# Fitting a nanobody to a Pseudomonas prophage protein

A tryptophan stands out at the binding site on our target, a protein from the Pseudomonas prophage PssSM-03. It shares the site with a nonpolar helical patch, several charged residues and the N-terminal loop.

Target sequence, possibly a single domain: MSKQFDMELFLAGVLTGSHATRRRHVRQAKIIQAEIAEHWQRKTPWAWQRKHVAWFLDHRLAERSQATRYYYLLTVQLLARRLETSWVFHR

Starting nanobody: EVQLVESGGGLVQPGRSLTLSCAASGFTYYLATQGWYRQAPGKQRELVAAILNGGTTVADSVKGRFTISRDNAKNSIYLQMNSLRPEDTALYYCAAQLEGEEDTYWGQGTQVTVSS

Predicted complex (target, then binder):
């Protein structure tokens, strides 16, 4: 069957909040995945380092509002929790 | 190679119960994230329940009615479906992600039809 990485299953154990909030996290995580894969050729979160995520936050969100950046940071925190890593991003 | 085989689907009346099974083969490492998805005709696929060592989750639409479980000795997961409704009618299929692997594995699916 299909062998493509499924981001929703990856995050299922750490997602919390309302249905709408959980869907936003999955949508944002898929966007992060696609951008990192395009730029760095790192196809799944298992291959990510802090620099890949920092690049996304600094370069793909540069012209977005601080509110949008904040919501992406919440999603990044869930990804870090799932990966059992301690990425820290301020502001 | 990893293979996932679902079973237990069928036609049932509303309000009744059904248990789906998903037997896995081709891997011996059972710290995988495993889950059940469903897709009704004309609808998007939705994650129904997931299990990872450390917890389970279920979709809001089935909370209180469906329960996912895993039996590591049988290398299988189960979906207990209680209080079935016509809107639960769908193709149900299981998925597995091994830690550190890029791929998600899928079964072929088992049909559940809830109708009078």
């Amino acid at each position: 069957m299909s062998k493509q990485f499924d981001m929703e299953l990856f995050l299922a154990g750490v997602l919390t909040g309302s249905h709408a909030t959980r869907r936003r996290h999955v949508r944002q995580a898929k966007i992060i995945q696609a951008e990192i894969a395009e730029h760095w050729q790192r196809k799944t979160p298992w291959a990510w380092q802090r620099k890949h995520v920092a690049w996304f936050l600094d370069h793909r969100l540069a012209e977005r509002s601080q509110a949008t950046r904040y919501y992406y940071l919440l999603t990044v925190q869930l990804l870090a929790r799932r990966l059992e890593t301690s990425w820290v991003f301020h502001r | 190679e990893v293979q996932l085989v679902e079973s237990g689907g069928g036609l049932v009346q509303p309000g009744r119960s059904l248990t789906l099974s998903c037997a896995a083969s081709g891997f011996t490492y059972y710290l995988a994230t495993q889950g059940w998805y469903r897709q009704a005709p004309g609808k998007q696929r939705e994650l129904v329940a997931a299990i990872l060592n450390g917890g389970t989750t279920v979709a809001d639409s089935v909370k209180g009615r469906f329960t996912i479980s895993r039996d590591n000795a049988k290398n299988s997961i189960y979906l207990q479906m209680n209080s079935l409704r016509p809107e639960d009618t769908a193709l149900y299929y299981c998925a597995a992600q091994l830690e550190g692997e890029e791929d998600t594995y899928w079964g072929q699916g088992t049909q559940v039809t809830v109708s009078s």

Every structure and binding outcome here is computed, not measured. Numbering is sequential along each chain, with no antibody scheme applied. Each design makes script-chosen changes to the running best binder, initially the starting nanobody.

## Design 1

Q: Do p.Asp103Lys and p.Thr104Gln hurt or help predicted binding?

A: They hurt badly. In the starting CDR3 loop, Asp103 rests against target Lys3, while Thr104 hydrogen-bonds to the backbone of target Lys3, Gln4 and Asp6. The variant cannot be placed reliably. Glutamine may be too long for those bonds, and lysine may repel target Lys3.

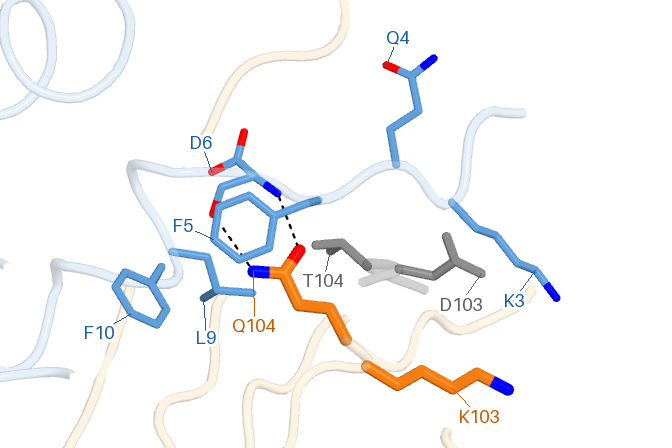
Changes p.Asp103Lys and p.Thr104Gln near target Lys3 to Asp6, with old side chains gray, new ones orange and target residues blue. In every panel, a dashed line is a polar contact in that particular model; only those that persist from model to model count as bonds in the text.

## Design 2

Q: What is the expected affinity shift with p.Gln97Ala and p.Gly100Tyr?

A: A large decrease. Binder Gln97 lies against target Leu9 and Phe10 and hydrogen-bonds to the target backbone, while Gly100 grazes target Trp46. No convincing complex emerges afterward. Alanine may leave a hollow, though this pair alone cannot assign blame.

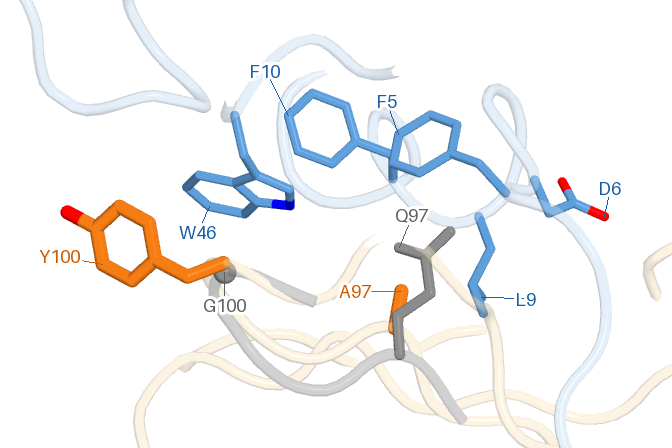
Changes p.Gln97Ala and p.Gly100Tyr with target Leu9, Phe10 and Trp46.

## Design 3

Q: Is modelled binding worse or better with p.Thr57Glu and p.Gly100Arg?

A: Neither; it is about the same. In CDR2, Thr57 brushes target Ala12 and Gly13, and Glu57 brushes only the alanine. Arg100 settles against target Trp46, which glycine scarcely reaches, but the pair brings no net benefit and is not kept.

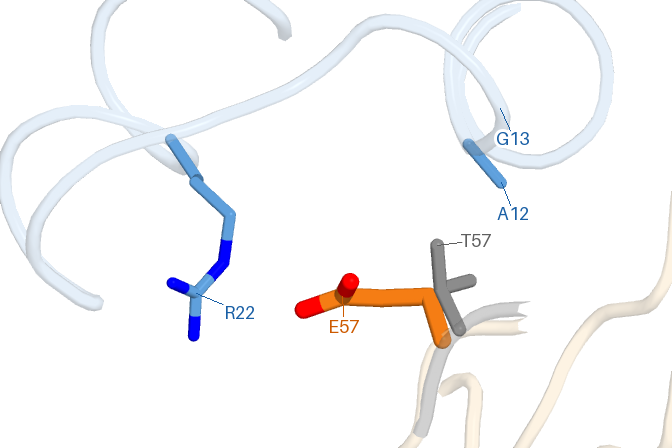
Change p.Thr57Glu with target Ala12, Gly13 and Arg22.

## Design 4

Q: Do p.Gln34Pro and p.Leu52Lys give better predicted affinity than the running best has?

A: No, far poorer. Binder Gln34 and Leu52 only skim target Leu9 and Arg82, respectively, yet replacing them leaves no dependable binding arrangement. Proline could distort the binder's strand, and lysine could bring positive charge too near target Arg82.

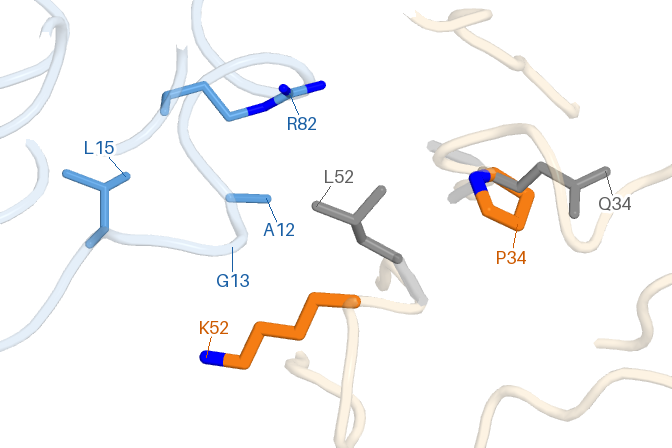
Changes p.Gln34Pro and p.Leu52Lys with target Gly13 and Arg82.

## Design 5

Q: Compared with the running best, do p.Gly100Tyr and p.Asp103Phe improve computed binding?

A: No, it is on a par, so neither stays. Tyr100 adds packing against target Trp46, and Phe103 lies along target Lys3 as aspartate does. Binder Thr104 shifts its backbone pairing from target Lys3 to Gln4. Since Tyr100 is tolerated here, Ala97 becomes the likelier problem in design 2.

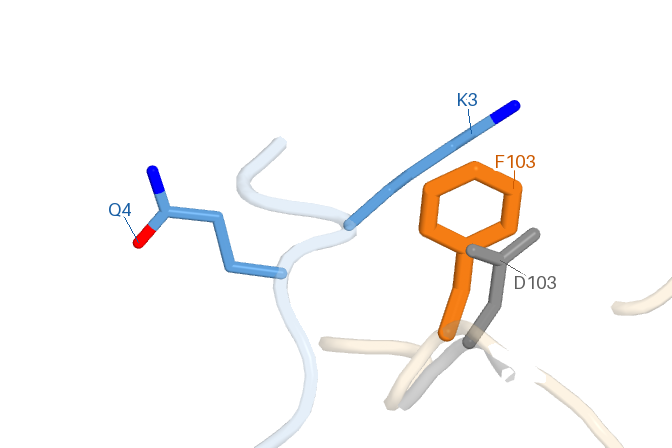
Change p.Asp103Phe beside target Lys3 and Gln4.

## Design 6

Q: If we introduce p.Gly35Phe and p.Gln97Ile, does predicted binding go down?

A: Yes, steeply. Binder Gly35 sits just within reach of target Leu9, which Gln97 also contacts. The variant has no trustworthy placement. A phenyl ring may not fit where glycine sits, although isoleucine also removes glutamine's hydrogen-bonding amide.

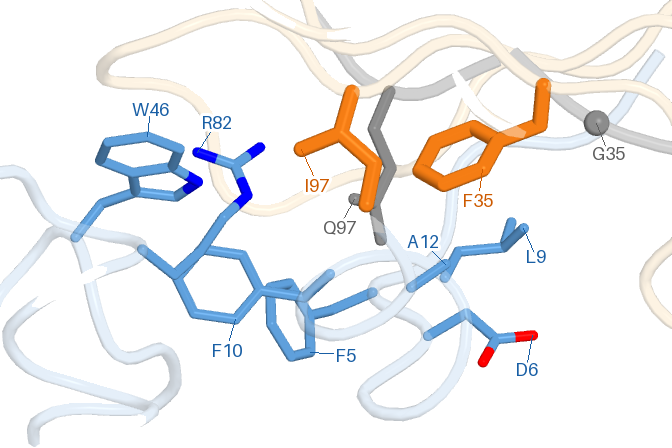
Changes p.Gly35Phe and p.Gln97Ile with target Phe5, Leu9 and Phe10.

## Design 7

Q: Do p.Glu101Trp and p.Glu102Val help or hurt modelled binding?

A: They hurt. The backbone of Glu101 hydrogen-bonds to target Trp46, whereas Trp101 merely grazes target Phe5, Thr44 and Trp46. Val102 preserves packing against target Thr44. Binder Thr104 and Tyr105 lose their hold on target Lys3, suggesting that the loop shifts.

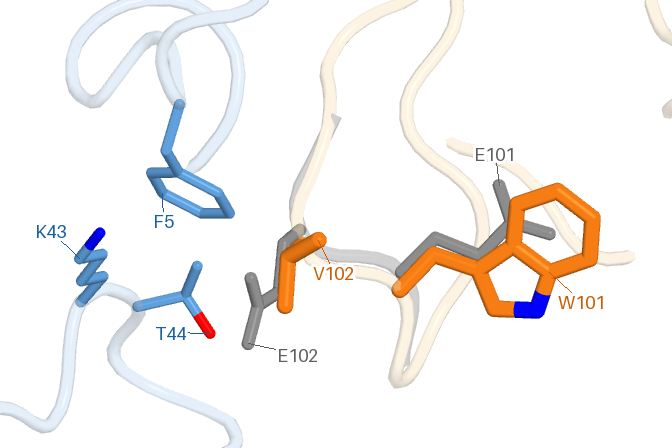
Changes p.Glu101Trp and p.Glu102Val with target Phe5, Lys43 and Thr44.

## Design 8

Q: How is affinity expected to move with p.Asn53Arg and p.Gly55Arg?

A: It increases, making this the running best. Neither original CDR2 residue holds a lasting contact. Arg53 now forms a salt bridge with target Glu84, and Arg55 brushes target Gly13 and Val14, though binder Trp106 stops packing against target Ser2. The new charge pair is a plausible cause, but it is not tested alone.

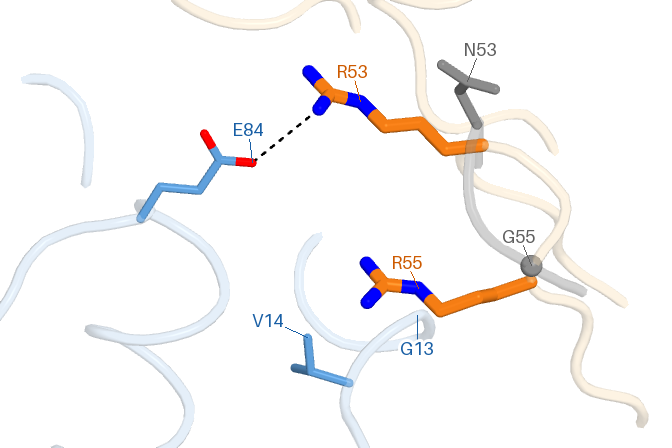
Changes p.Asn53Arg and p.Gly55Arg with target Gly13, Val14 and Glu84.

## Design 9

Q: Is predicted binding better or worse with p.Gly35Val and p.Leu52Val?

A: Worse. Val35 presses on target Leu9, and shortening residue 52 trades target Arg82 for Gly13. Framework contacts rearrange: binder Tyr37 switches from target Asp6 to Glu8, binder Arg45 forms salt bridges with both, and binder Leu47 leaves target Glu8. Added bulk at position 35 may nudge the target helix aside.

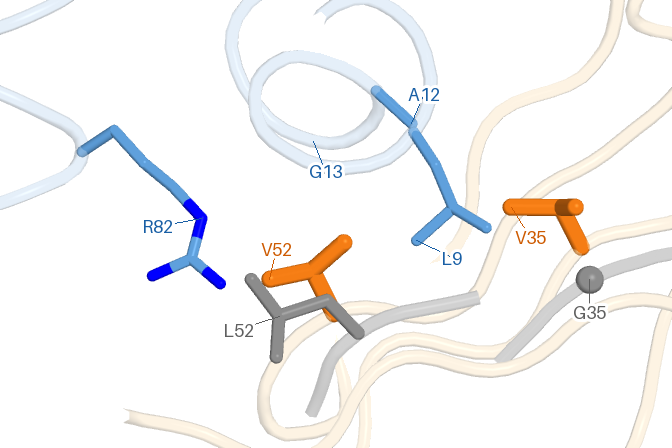
Changes p.Gly35Val and p.Leu52Val with target Leu9, Gly13 and Arg82.

## Design 10

Q: Do p.Glu99Asp and p.Gly100Leu beat the running best in computed affinity?

A: No, it is about equal, and both are dropped. Asp99 keeps glutamate's packing against target Trp46 and restores a salt bridge to target Arg82 seen in the starting complex. Leu100 meets the tryptophan more fully than glycine does. These extra contacts do not explain the flat result.

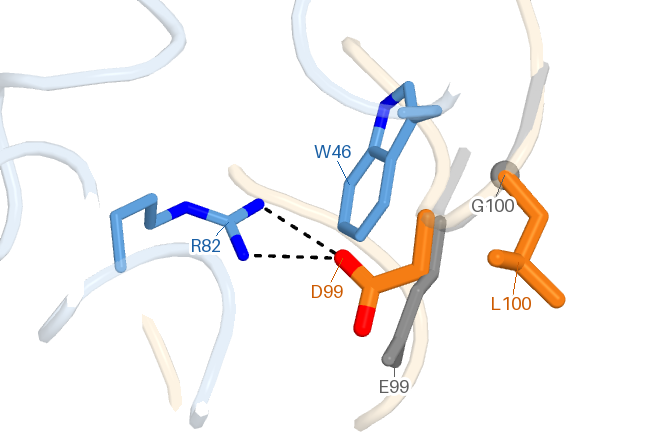
Changes p.Glu99Asp and p.Gly100Leu with target Trp46 and Arg82.

## Design 11

Q: Against the running best, does predicted binding improve with p.Leu52Phe and p.Gln97Val?

A: Yes, and both changes carry forward. Phe52 retains contact with target Arg82 and also covers target Gly13. Val97 gives up glutamine's hydrogen bonds to the backbone of target Asp6 and Phe10, but nestles against target Leu9 as well as Phe5 and Phe10. A compact nonpolar side chain seems to suit this patch, though either change could drive the gain.

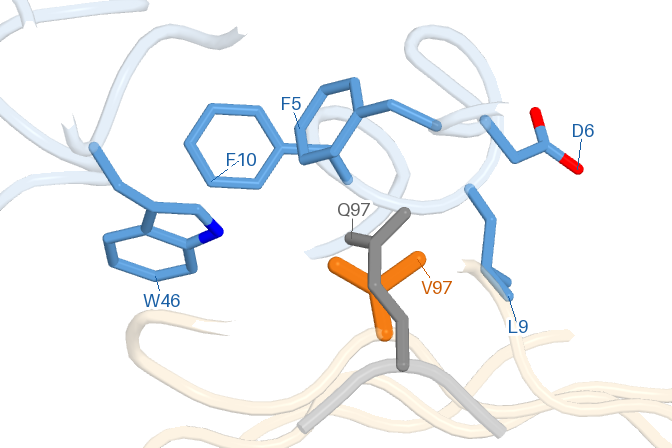
Change p.Gln97Val with target Phe5, Leu9 and Phe10.

## Design 12

Q: If we add p.Gly35Leu and p.Gly100Met, does modelled binding drop?

A: Yes, sharply. Binder Gly35 and Gly100 lightly touch target Leu9 and Trp46, respectively; the variant finds no credible position on the target. Position 100 accepts large residues in other designs, so crowding at 35 is the likelier explanation.

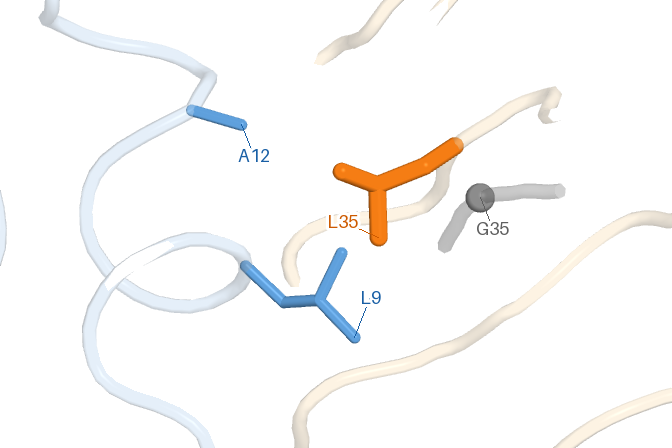
Change p.Gly35Leu beside target Leu9 and Ala12.

## Design 13

Q: Are p.Ala32Ser and p.Phe52Met predicted to hurt or help binding?

A: They help, and this becomes the running best. Ser32, like alanine, only skims target Arg82. Met52 stays against that arginine but releases target Gly13. Elsewhere, binder Leu31 gains packing against target Trp46, and binder Glu102 against target Lys43. Flexible methionine may let the loops settle, but the local contacts offer no clear explanation.

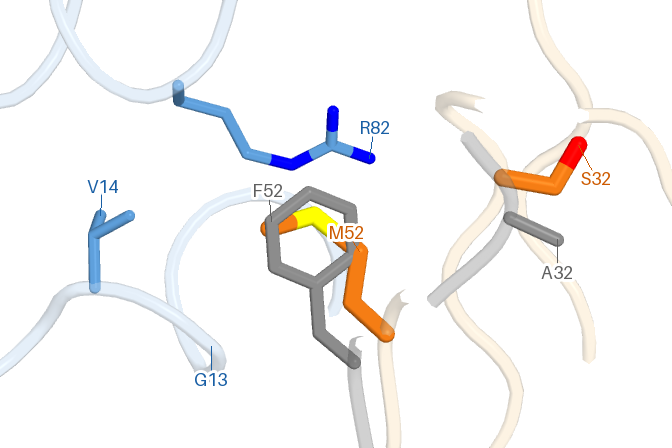
Changes p.Ala32Ser and p.Phe52Met with target Gly13, Val14 and Arg82.

## Design 14

Q: What should happen to computed affinity with p.Gln34Trp and p.Leu98Phe?

A: It decreases. Despite its size, Trp34 only grazes target Leu9, as glutamine does. Phe98 loses the backbone hydrogen bond that Leu98 makes to target Trp46. Binder Asp103 and Tyr105 pick up target Ser2, but binder Thr104 and Trp106 lose hydrogen bonds to the target's N-terminal backbone. The larger rings may reshape CDR3.

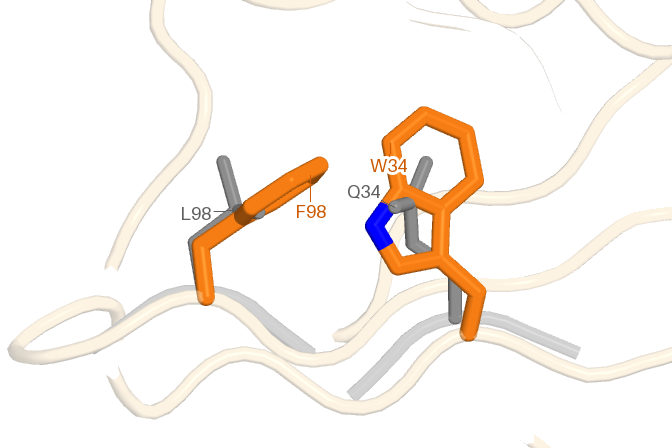
Changes p.Gln34Trp and p.Leu98Phe, with no target residue near enough to draw.

## Design 15

Q: Is expected binding worse or better with p.Met52Arg and p.Gly100Met?

A: Worse. Arg52 gains a salt bridge to target Glu84, but puts positive charge against target Arg82, where methionine is neutral. Met100 adds packing against target Trp46, and binder Glu99 pairs with target Arg82, while binder Leu31 loses target Trp46, Arg82 and Glu84. Repulsion and the loosened CDR1 probably outweigh the gains.

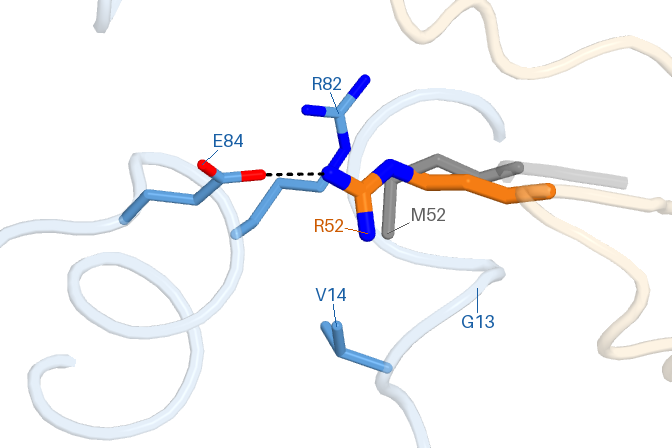
Change p.Met52Arg with target Arg82 and Glu84.

## Design 16

Q: Do p.Leu31Ile and p.Thr104Asp raise predicted affinity above the running best?

A: No, it is poorer. Leu31 lies against target Trp46 and Glu84 and hydrogen-bonds through its backbone to target Arg82; Ile31 holds no stable contact. Asp104 moves threonine's backbone pairing from target Lys3 to Gln4, and binder Val97 loses target Phe5. New contacts, including binder Ser32 with target Arg82, fail to compensate. Altered branching at 31 or negative charge near target Asp6 may be responsible.

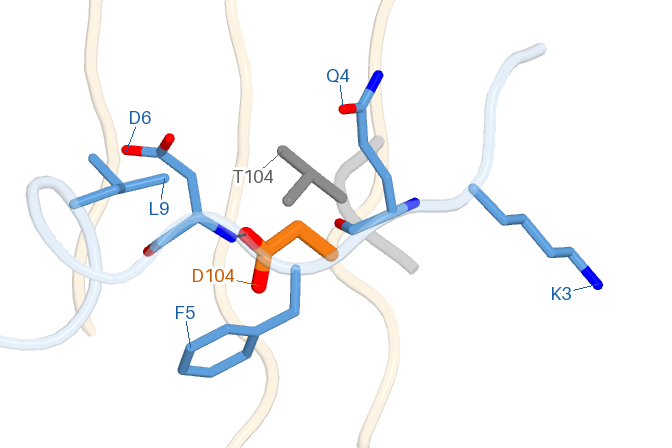
Change p.Thr104Asp with target Lys3, Gln4, Phe5 and Asp6.

## What this target wants

Design 13 is the overall best, with far better predicted binding than the start. It carries p.Ala32Ser, p.Leu52Met, p.Asn53Arg, p.Gly55Arg and p.Gln97Val.

Final sequence: EVQLVESGGGLVQPGRSLTLSCAASGFTYYLSTQGWYRQAPGKQRELVAAIMRGRTTVADSVKGRFTISRDNAKNSIYLQMNSLRPEDTALYYCAAVLEGEEDTYWGQGTQVTVSS

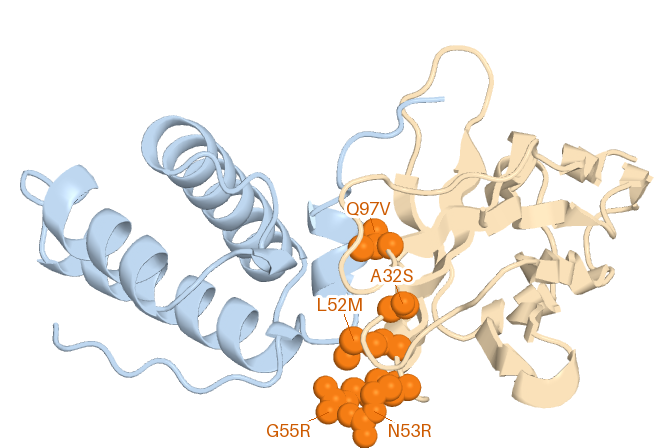
The final complex, with target pale blue, binder pale orange and side chains that differ from the start as orange spheres.

Because changes come in pairs, preferences at single positions are inferences. In CDR3, the predictions favor compact, nonpolar Val97 against target Phe5, Leu9 and Phe10, and Thr104 hydrogen-bonding along the target's N-terminal backbone. Target Trp46 is held by binder Leu31 and the backbone of binder Leu98 and Glu101. Extra packing from position 100 brings no evident benefit.

In CDR2, they favor a sizable uncharged residue such as Met52 against target Arg82, with positive Arg53 reaching target Glu84. The framework contributes too: binder Tyr37, Leu47 and Asp60 meet target Asp6, Glu8 and Arg22, respectively.

The predictions argue against enlarging binder Gly35, placing positive charge at 52 or shrinking 97 to alanine. Designs that replace binder Leu31, Gln34 or Thr104, or put aromatic rings at 98 or 101, also fare worse.